Engineer: The target is a bacterial DUF3253 domain-containing protein.

Target sequence: MTALKPTDAQLRDALLAKAAARRPGTTFCPSEVARDLAADWRPLMEPLRHAARELARDGRLRVTQKGGPLDAEVPWQGPIRLSLA

Starting minibinder sequence: MNKRKLSKKEIEKEYKKYEKKANKLAARLERAIKKASGPERERLKDKLDMVHESGWWVGEYFKKGKLTSSELYFFIAVVKRLNV

A model of the two together, with the target as the first chain:
């Protein structure tokens, strides 16, 4: 292993840890987790959004946009926010 | 106030202008977060999150040649609103 790229499992764990550490009733963006994991964080955004979708399908995270819930089964266009389900 | 539709050239110029402004705003927010505590720190972190999240999203559309005027105006509004 020559790179320190997070695995999909590590990305899921980071999202869940962030969600669990947030105060109830608050949300966070995937980019906060990406920035925690790497200085060059932008390449992690698509993998993190994928991990967030899988967690939402499993009932582990809630996904919202502009204050309203988003279904895990629809395309997510634009910024999203996450919270513990 | 209604916003006019921008040409592709205008979109590129404005995006690059506001990308620079967003980077400066993010740096300023990061410094402020280091000094803040309690609810003020939480509010600043939420602002920083929105700057980065919107910047990433419009940046992806810009790289693909798909950034629209409406999306650019949203990004500009975020940068202006959060620039205290």
């Amino acid at each position: 292993m020559t790179a320190l790229k997070p695995t999909d499992a590590q990305l899921r764990d980071a999202l869940l840890a962030k969600a669990a550490a947030r105060r109830p009733g608050t949300t966070f963006c995937p980019s906060e987790v990406a920035r925690d994991l790497a200085a060059d964080w932008r390449p992690l955004m698509e993998p993190l959004r994928h991990a967030a979708r899988e967690l939402a399908r499993d009932g582990r995270l809630r996904v919202t946009q502009k204050g309203g819930p988003l279904d895990a089964e629809v395309p997510w266009q634009g910024p999203i926010r996450l919270s513990l389900a | 106030m209604n916003k006019r539709k921008l040409s592709k050239k205008e979109i590129e110029k404005e995006y690059k202008k506001y990308e620079k402004k967003a980077n400066k705003l993010a740096a300023r927010l990061e410094r402020a977060i280091k000094k803040a505590s309690g609810p003020e720190r939480e509010r600043l972190k939420d602002k920083l999150d929105m700057v980065h999240e919107s910047g990433w999203w419009v940046g992806e559309y810009f790289k693909k040649g798909k950034l629209t005027s409406s999306e650019l105006y949203f990004f500009i509004a975020v940068v202006k609103r959060l620039n205290v």

Analyst: All structures and binding outcomes discussed here are computed predictions, not measurements.

Engineer: The first round is Asn23→Tyr in the binder's first helix, where the asparagine has no lasting contact with the target. What does an aromatic ring do there?

Analyst: Predicted affinity is about the same. The tyrosine finds no steady partner either, so its extra surface probably goes unused. The starting sequence remains the working design.

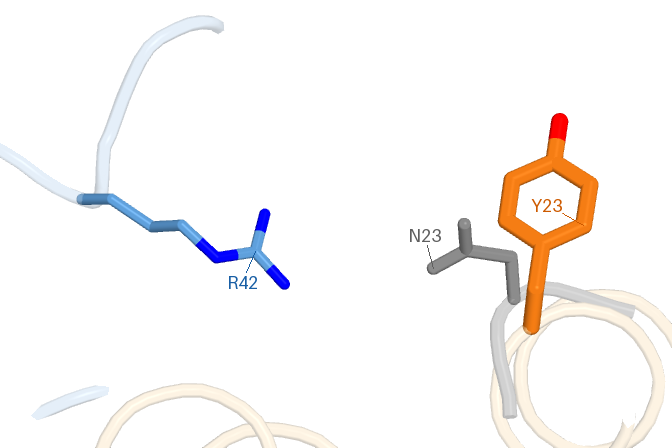
Asn23→Tyr with target Arg42, showing the old side chain in gray, the new one in orange and the target in blue. Each close-up shows one of several predicted models, with close polar atoms joined by dashes; the text follows the consensus of the predictions, so the two can differ.

Engineer: What about a negative charge at the same position, Asn23→Asp?

Analyst: Predicted binding is essentially unchanged. Aspartate also fails to engage the target, which suggests that this position lies outside the interface. Asn23 stays.

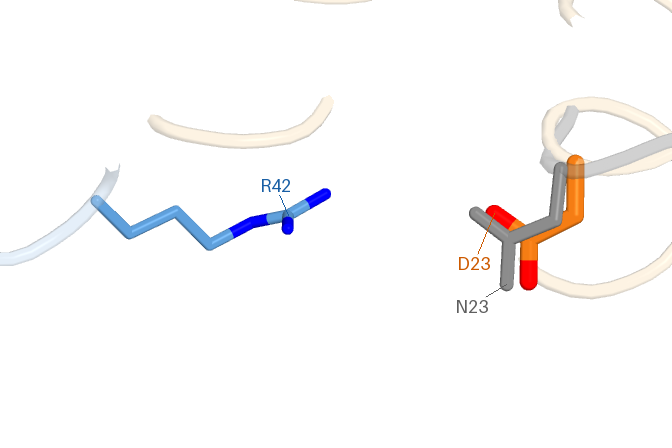
Asn23→Asp, shown with target Arg42.

Engineer: In the binder's second helix, Glu60 sits near another negative charge, target Glu46. How does Glu60→Pro fare?

Analyst: It is a poorer predicted binder, with no reliable placement on the target. Proline removes the like charge, but it lacks the backbone NH that a helix uses for hydrogen bonding, and distortion may outweigh any relief. Glu60 is kept.

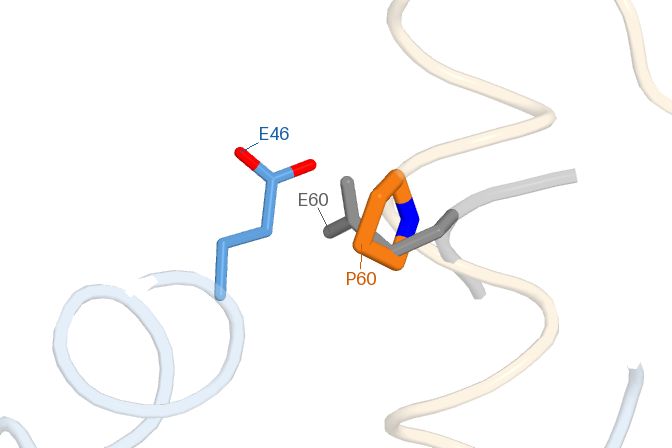
Glu60→Pro, shown with target Glu46.

Engineer: Binder Glu53, on that same helix, rests against target Cys29, Pro30 and Pro79. It also hydrogen-bonds to the side chain and backbone of target Ser31 and forms a salt bridge with target Arg49. What happens with Glu53→Gly?

Analyst: Predicted binding is weaker, and the bound arrangement becomes uncertain. Glycine has no side chain to supply those interactions and may also loosen the helix, so the change is dropped.

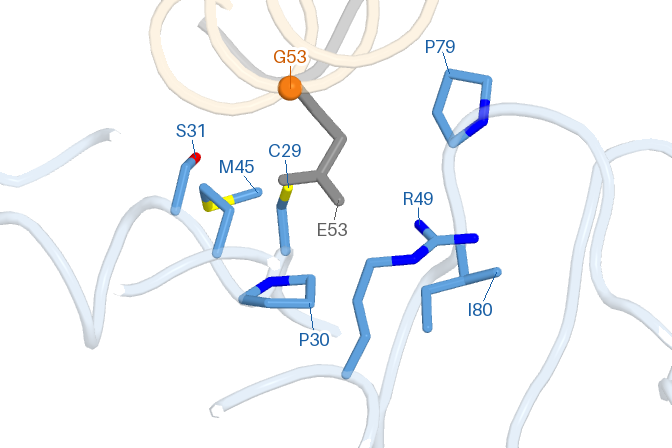
Glu53→Gly, with target residues including Cys29, Pro30, Ser31, Arg49 and Pro79.

Engineer: On the binder's third helix, Phe74 lies against target Pro79. What does Phe74→Glu do?

Analyst: Predicted affinity is higher. The glutamate gives up the proline contact and forms a salt bridge with Lys66 in a target loop. A charge pair apparently suits this spot better than the ring's packing does. Glu74 enters the working design.

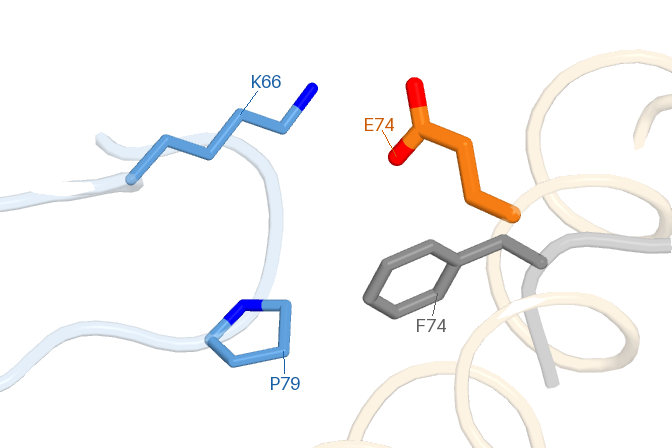
Phe74→Glu, shown with target Lys66 and Pro79.

Engineer: Back at binder Glu53, with its bonds to target Ser31 and Arg49, how does Glu53→Asp compare?

Analyst: Predicted affinity is lower, and the complex cannot be placed with confidence. Aspartate keeps the charge but is one methylene shorter, probably too short to reach the same partners together. Glu53 stays.

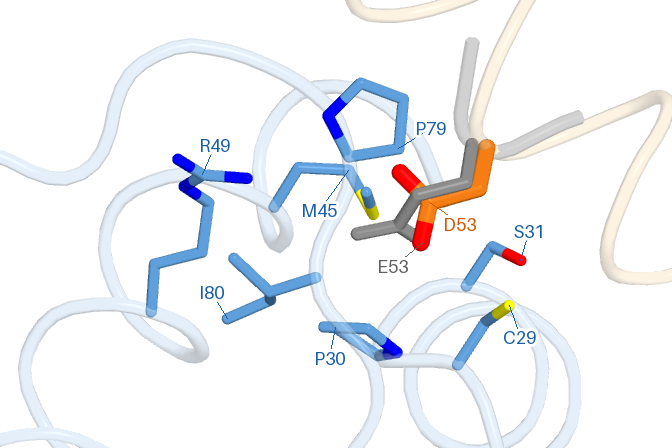
Glu53→Asp, with target residues including Ser31 and Arg49.

Engineer: That glutamate also touches target Pro30 and Pro79. What about Glu53→Trp?

Analyst: Predicted binding is much weaker, with no dependable picture of the contacts. Tryptophan can stack on prolines, but here it is probably too bulky, and it cannot replace the carboxylate's bonds. It is not kept.

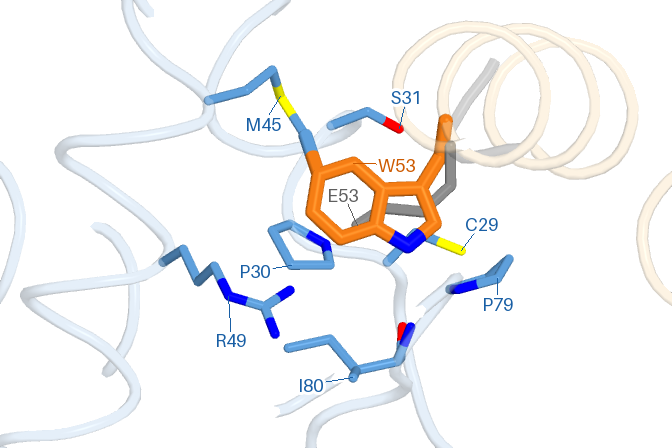
Glu53→Trp, with target residues including Pro30 and Pro79.

Engineer: And a small side chain among those same neighbors, Glu53→Ala?

Analyst: This is a far poorer predicted binder, and its position on the target is unresolved. Alanine favors helices and is unlikely to clash, so the loss points to the missing glutamate interactions. The working design stands.

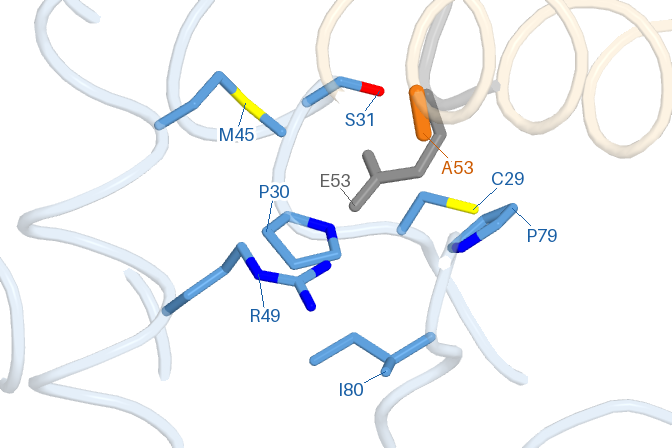
Glu53→Ala, with target residues including Cys29, Ser31 and Arg49.

Engineer: Glu53→Lys puts a long, positive side chain where the glutamate meets target Ser31 and Arg49. What follows?

Analyst: Predicted affinity is far lower, and no trustworthy arrangement emerges. Lysine cannot accept hydrogen bonds from target Ser31 and would likely repel Arg49. The binder keeps Glu53.

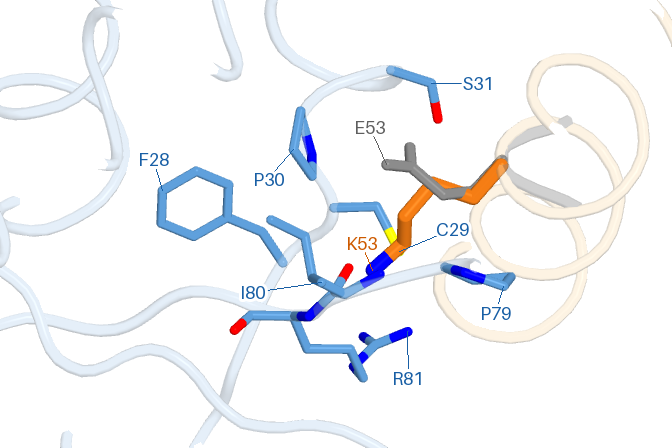
Glu53→Lys laid onto the earlier design's pose, with target residues including Cys29, Pro30, Ser31 and Arg81.

Engineer: Binder His52, in the second helix, leans on target Arg35 and Trp41. How does His52→Leu do?

Analyst: Predicted binding is about level. Leucine lies against the same residues, suggesting that this packing does not require the histidine ring. His52 remains.

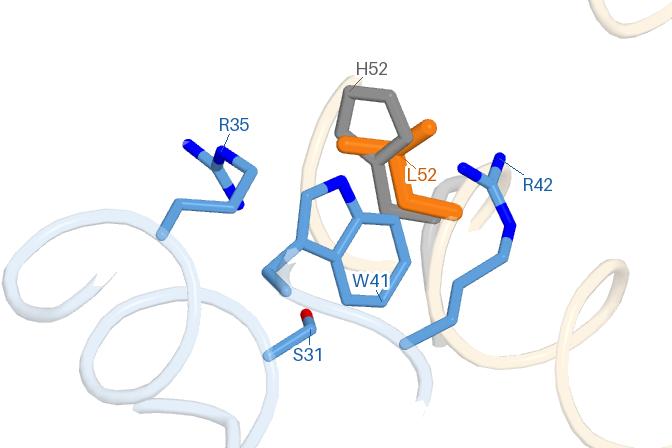
His52→Leu, shown with target Ser31, Arg35, Trp41 and Arg42.

Engineer: A helical turn away, binder Asp49 touches target Cys29, pairs with target Arg35 and sits near the like charge of target Glu32. Its backbone hydrogen-bonds to target Ser31. What about Asp49→Arg?

Analyst: Predicted binding is much weaker, and the model settles on no clear placement. Arginine could complement target Glu32, but it may be too large for the space and may repel target Arg35. The change is set aside.

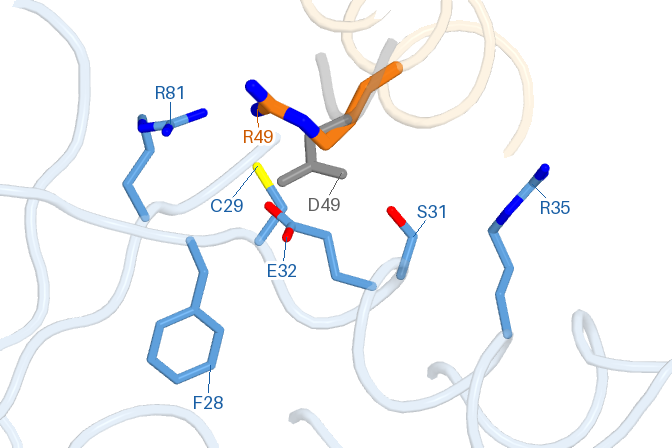
Asp49→Arg, with target residues including Cys29, Ser31, Glu32 and Arg35.

Engineer: What does Glu53→Ile do, placing a hydrophobic group where the glutamate meets target Cys29, Pro30 and Pro79?

Analyst: It makes a much poorer predicted binder, with uncertain contacts. Like the other replacements here, it suggests that the site needs both glutamate's reach and its carboxylate. Glu53 is retained.

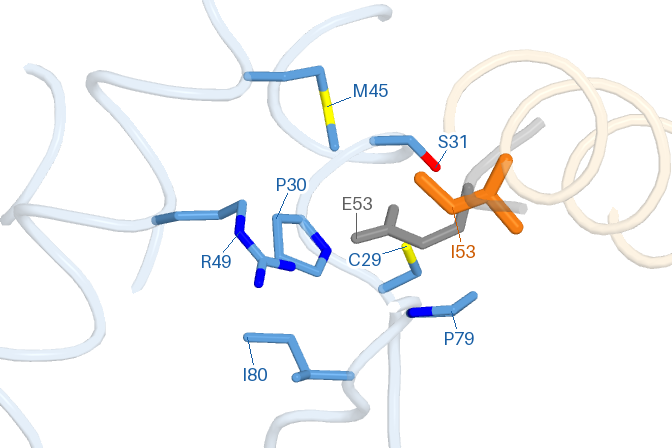
Glu53→Ile, with target residues including Cys29, Pro30 and Pro79.

Engineer: Asp49→Gly removes the side chain that sits by target Cys29 and Glu32 and pairs with Arg35. How does that round go?

Analyst: Predicted affinity is much higher. Gly49 keeps the backbone hydrogen bond to target Ser31. Binder Glu30 gains a salt bridge with target Arg35, binder Met50 meets target Cys29, and binder Glu53 now nestles against target Ser31. Removing bulk, along with the repulsion from target Glu32, probably lets the helix sit closer. Gly49 joins the working design.

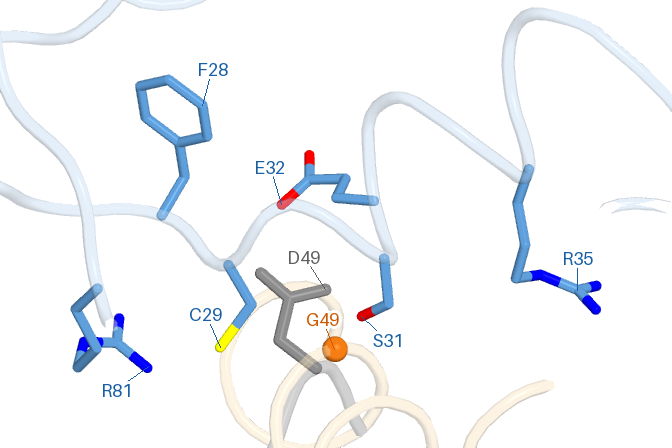
Asp49→Gly, with target residues including Cys29, Ser31, Glu32 and Arg35.

Engineer: Binder Trp56, in the second helix, lies against target Trp41, Arg42, Met45, Glu46 and Arg49. What is the result of Trp56→Asp?

Analyst: Predicted binding is far weaker, without a credible bound structure. Despite the nearby arginines, a small acid probably cannot replace the ring's broad packing, and it may repel target Glu46. Trp56 stays.

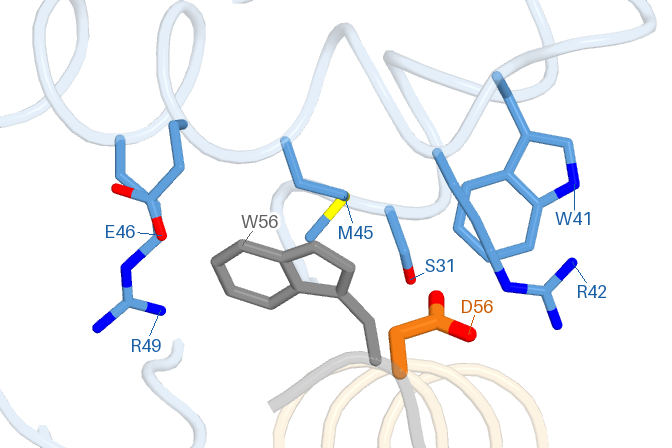
Trp56→Asp, with target residues including Trp41, Arg42, Met45, Glu46 and Arg49.

Engineer: Farther along that helix, binder Lys64 has no persistent target partner. What about Lys64→Met?

Analyst: Predicted affinity hardly moves. Methionine makes no lasting contact either, so the position probably contributes little to the interface. Lys64 is kept.

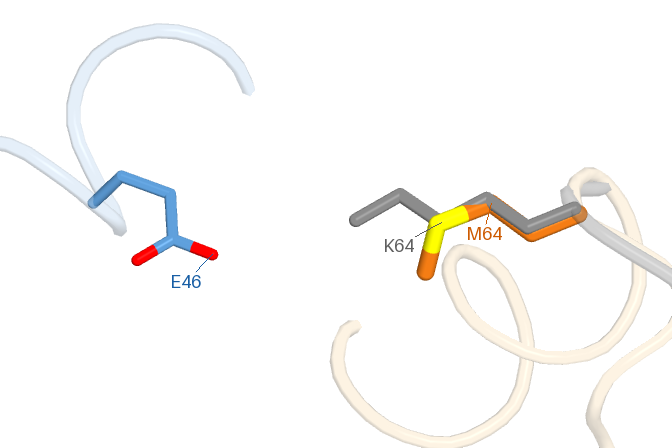
Lys64→Met, shown with target Glu46.

Engineer: This round is Asp46→Gln + His52→Arg, both in the second helix. Binder Asp46 forms a salt bridge with target Arg81, and His52 rests on target Arg35 and Trp41. How does the pair do?

Analyst: Predicted affinity is much lower. Binder Gln46 loses the salt bridge and only grazes target Arg81 and its surroundings. Binder Arg52 keeps the packing but brings a positive charge beside target Arg35. Either could be responsible, and neither change is carried forward.

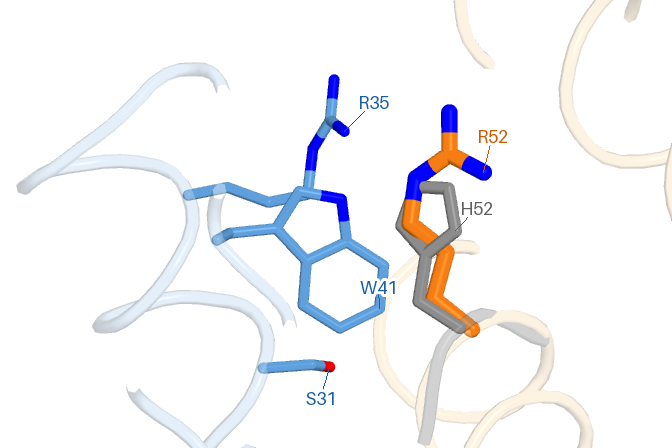
His52→Arg, shown with target Ser31, Arg35 and Trp41.

Engineer: Earlier in that helix, binder Pro39 has no steady contact and Lys45 only brushes target Glu32. What comes of Pro39→Lys + Lys45→Arg?

Analyst: Together they give a better predicted binder. Arg45 forms salt bridges with target Glu32 and Asp36, while binder Glu42 now touches target Arg22 and pairs with Arg23. Like charges also meet, with binder Lys39 against target Arg23 and binder Arg45 near target Lys18. The new bridges plausibly outweigh those costs, though the credit cannot be split between the changes. Both enter the working design.

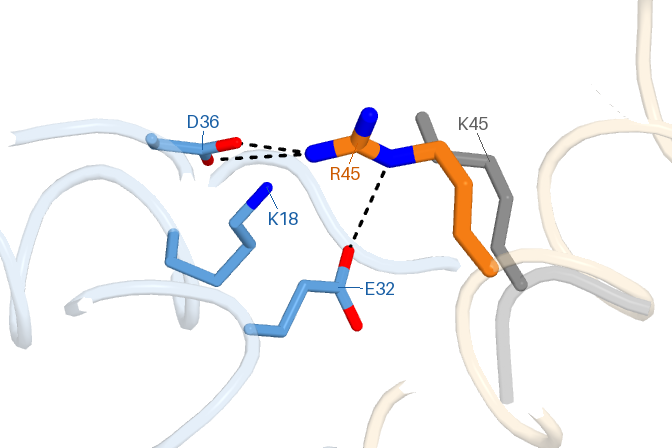
Lys45→Arg, shown with target Lys18, Glu32 and Asp36.

Engineer: Binder Gly49 bonds through its backbone to target Ser31, and His52 still contacts target Arg35 and Trp41. What about Gly49→Leu + His52→Asp?

Analyst: Predicted binding is much weaker, although new contacts appear. Leu49 presses on target Cys29, Ser31 and Glu32, and Asp52 forms a salt bridge with target Arg35. Elsewhere, binder Arg45 loses its bridge to target Asp36, and binder Glu42 and Met50 come away from target Arg22 and Cys29, respectively. Leucine may wedge the helix outward, but the aspartate could also contribute. Both are dropped.

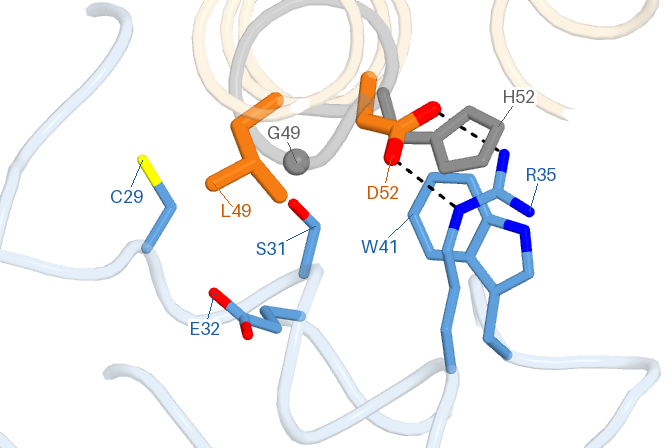
Gly49→Leu + His52→Asp, shown with target Cys29, Ser31, Glu32, Arg35 and Trp41.

Engineer: Binder Tyr61, in the second helix, makes only glancing contact with target Gln77. How does Tyr61→Met fare?

Analyst: Predicted binding is stronger, and Met61 is kept. It has no steady target contact, and binder Met50 loses its packing against target Cys29 and Pro79, so the contacts do not explain the gain.

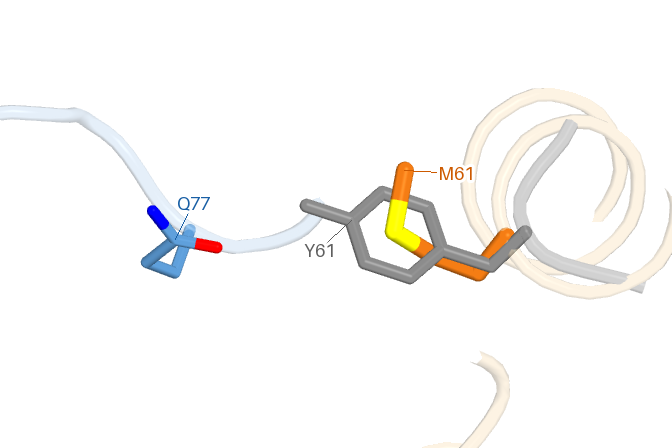
Tyr61→Met, shown with target Gln77.

Engineer: Which variant ranks highest overall?

Analyst: The one carrying Pro39→Lys + Lys45→Arg + Asp49→Gly + Tyr61→Met + Phe74→Glu. Its predicted affinity is far higher than that of the starting design, and its interface is modelled with confidence.

Final sequence: MNKRKLSKKEIEKEYKKYEKKANKLAARLERAIKKASGKERERLRDKLGMVHESGWWVGEMFKKGKLTSSELYEFIAVVKRLNV

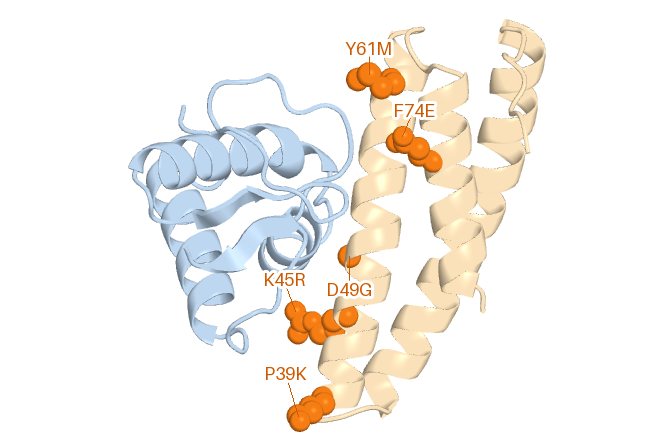
The final complex, with the target in pale blue, the binder in pale orange and side chains that differ from the start as orange spheres.

Engineer: What does this target want from a binder?

Analyst: The predictions favor an interface centered on the binder's second helix. Position 53 needs glutamate to reach target Ser31 and Arg49, and even aspartate falls short. Position 56 favors a broad ring such as tryptophan over the target patch around Trp41 and Met45. Position 49 does best as glycine, with its backbone against target Ser31. At 52, either histidine or leucine can cover target Arg35 and Trp41.

Around that center, the favored design has complementary charges. Binder Arg45 faces target Glu32 and Asp36, while binder acids at 30, 42, 46 and 74 meet target Arg35, Arg23, Arg81 and Lys66, respectively. Of these, only Glu74 is supported by a lone change at its own position. Methionine is preferred to tyrosine at binder position 61 for unclear reasons, and the changes at 23 and 64 make little difference.

The predictions argue against replacing binder Glu53, putting aspartate at 56, adding bulk at 49 or placing proline at 60. Charged residues at 52 are also suspect, though they appear only alongside other changes.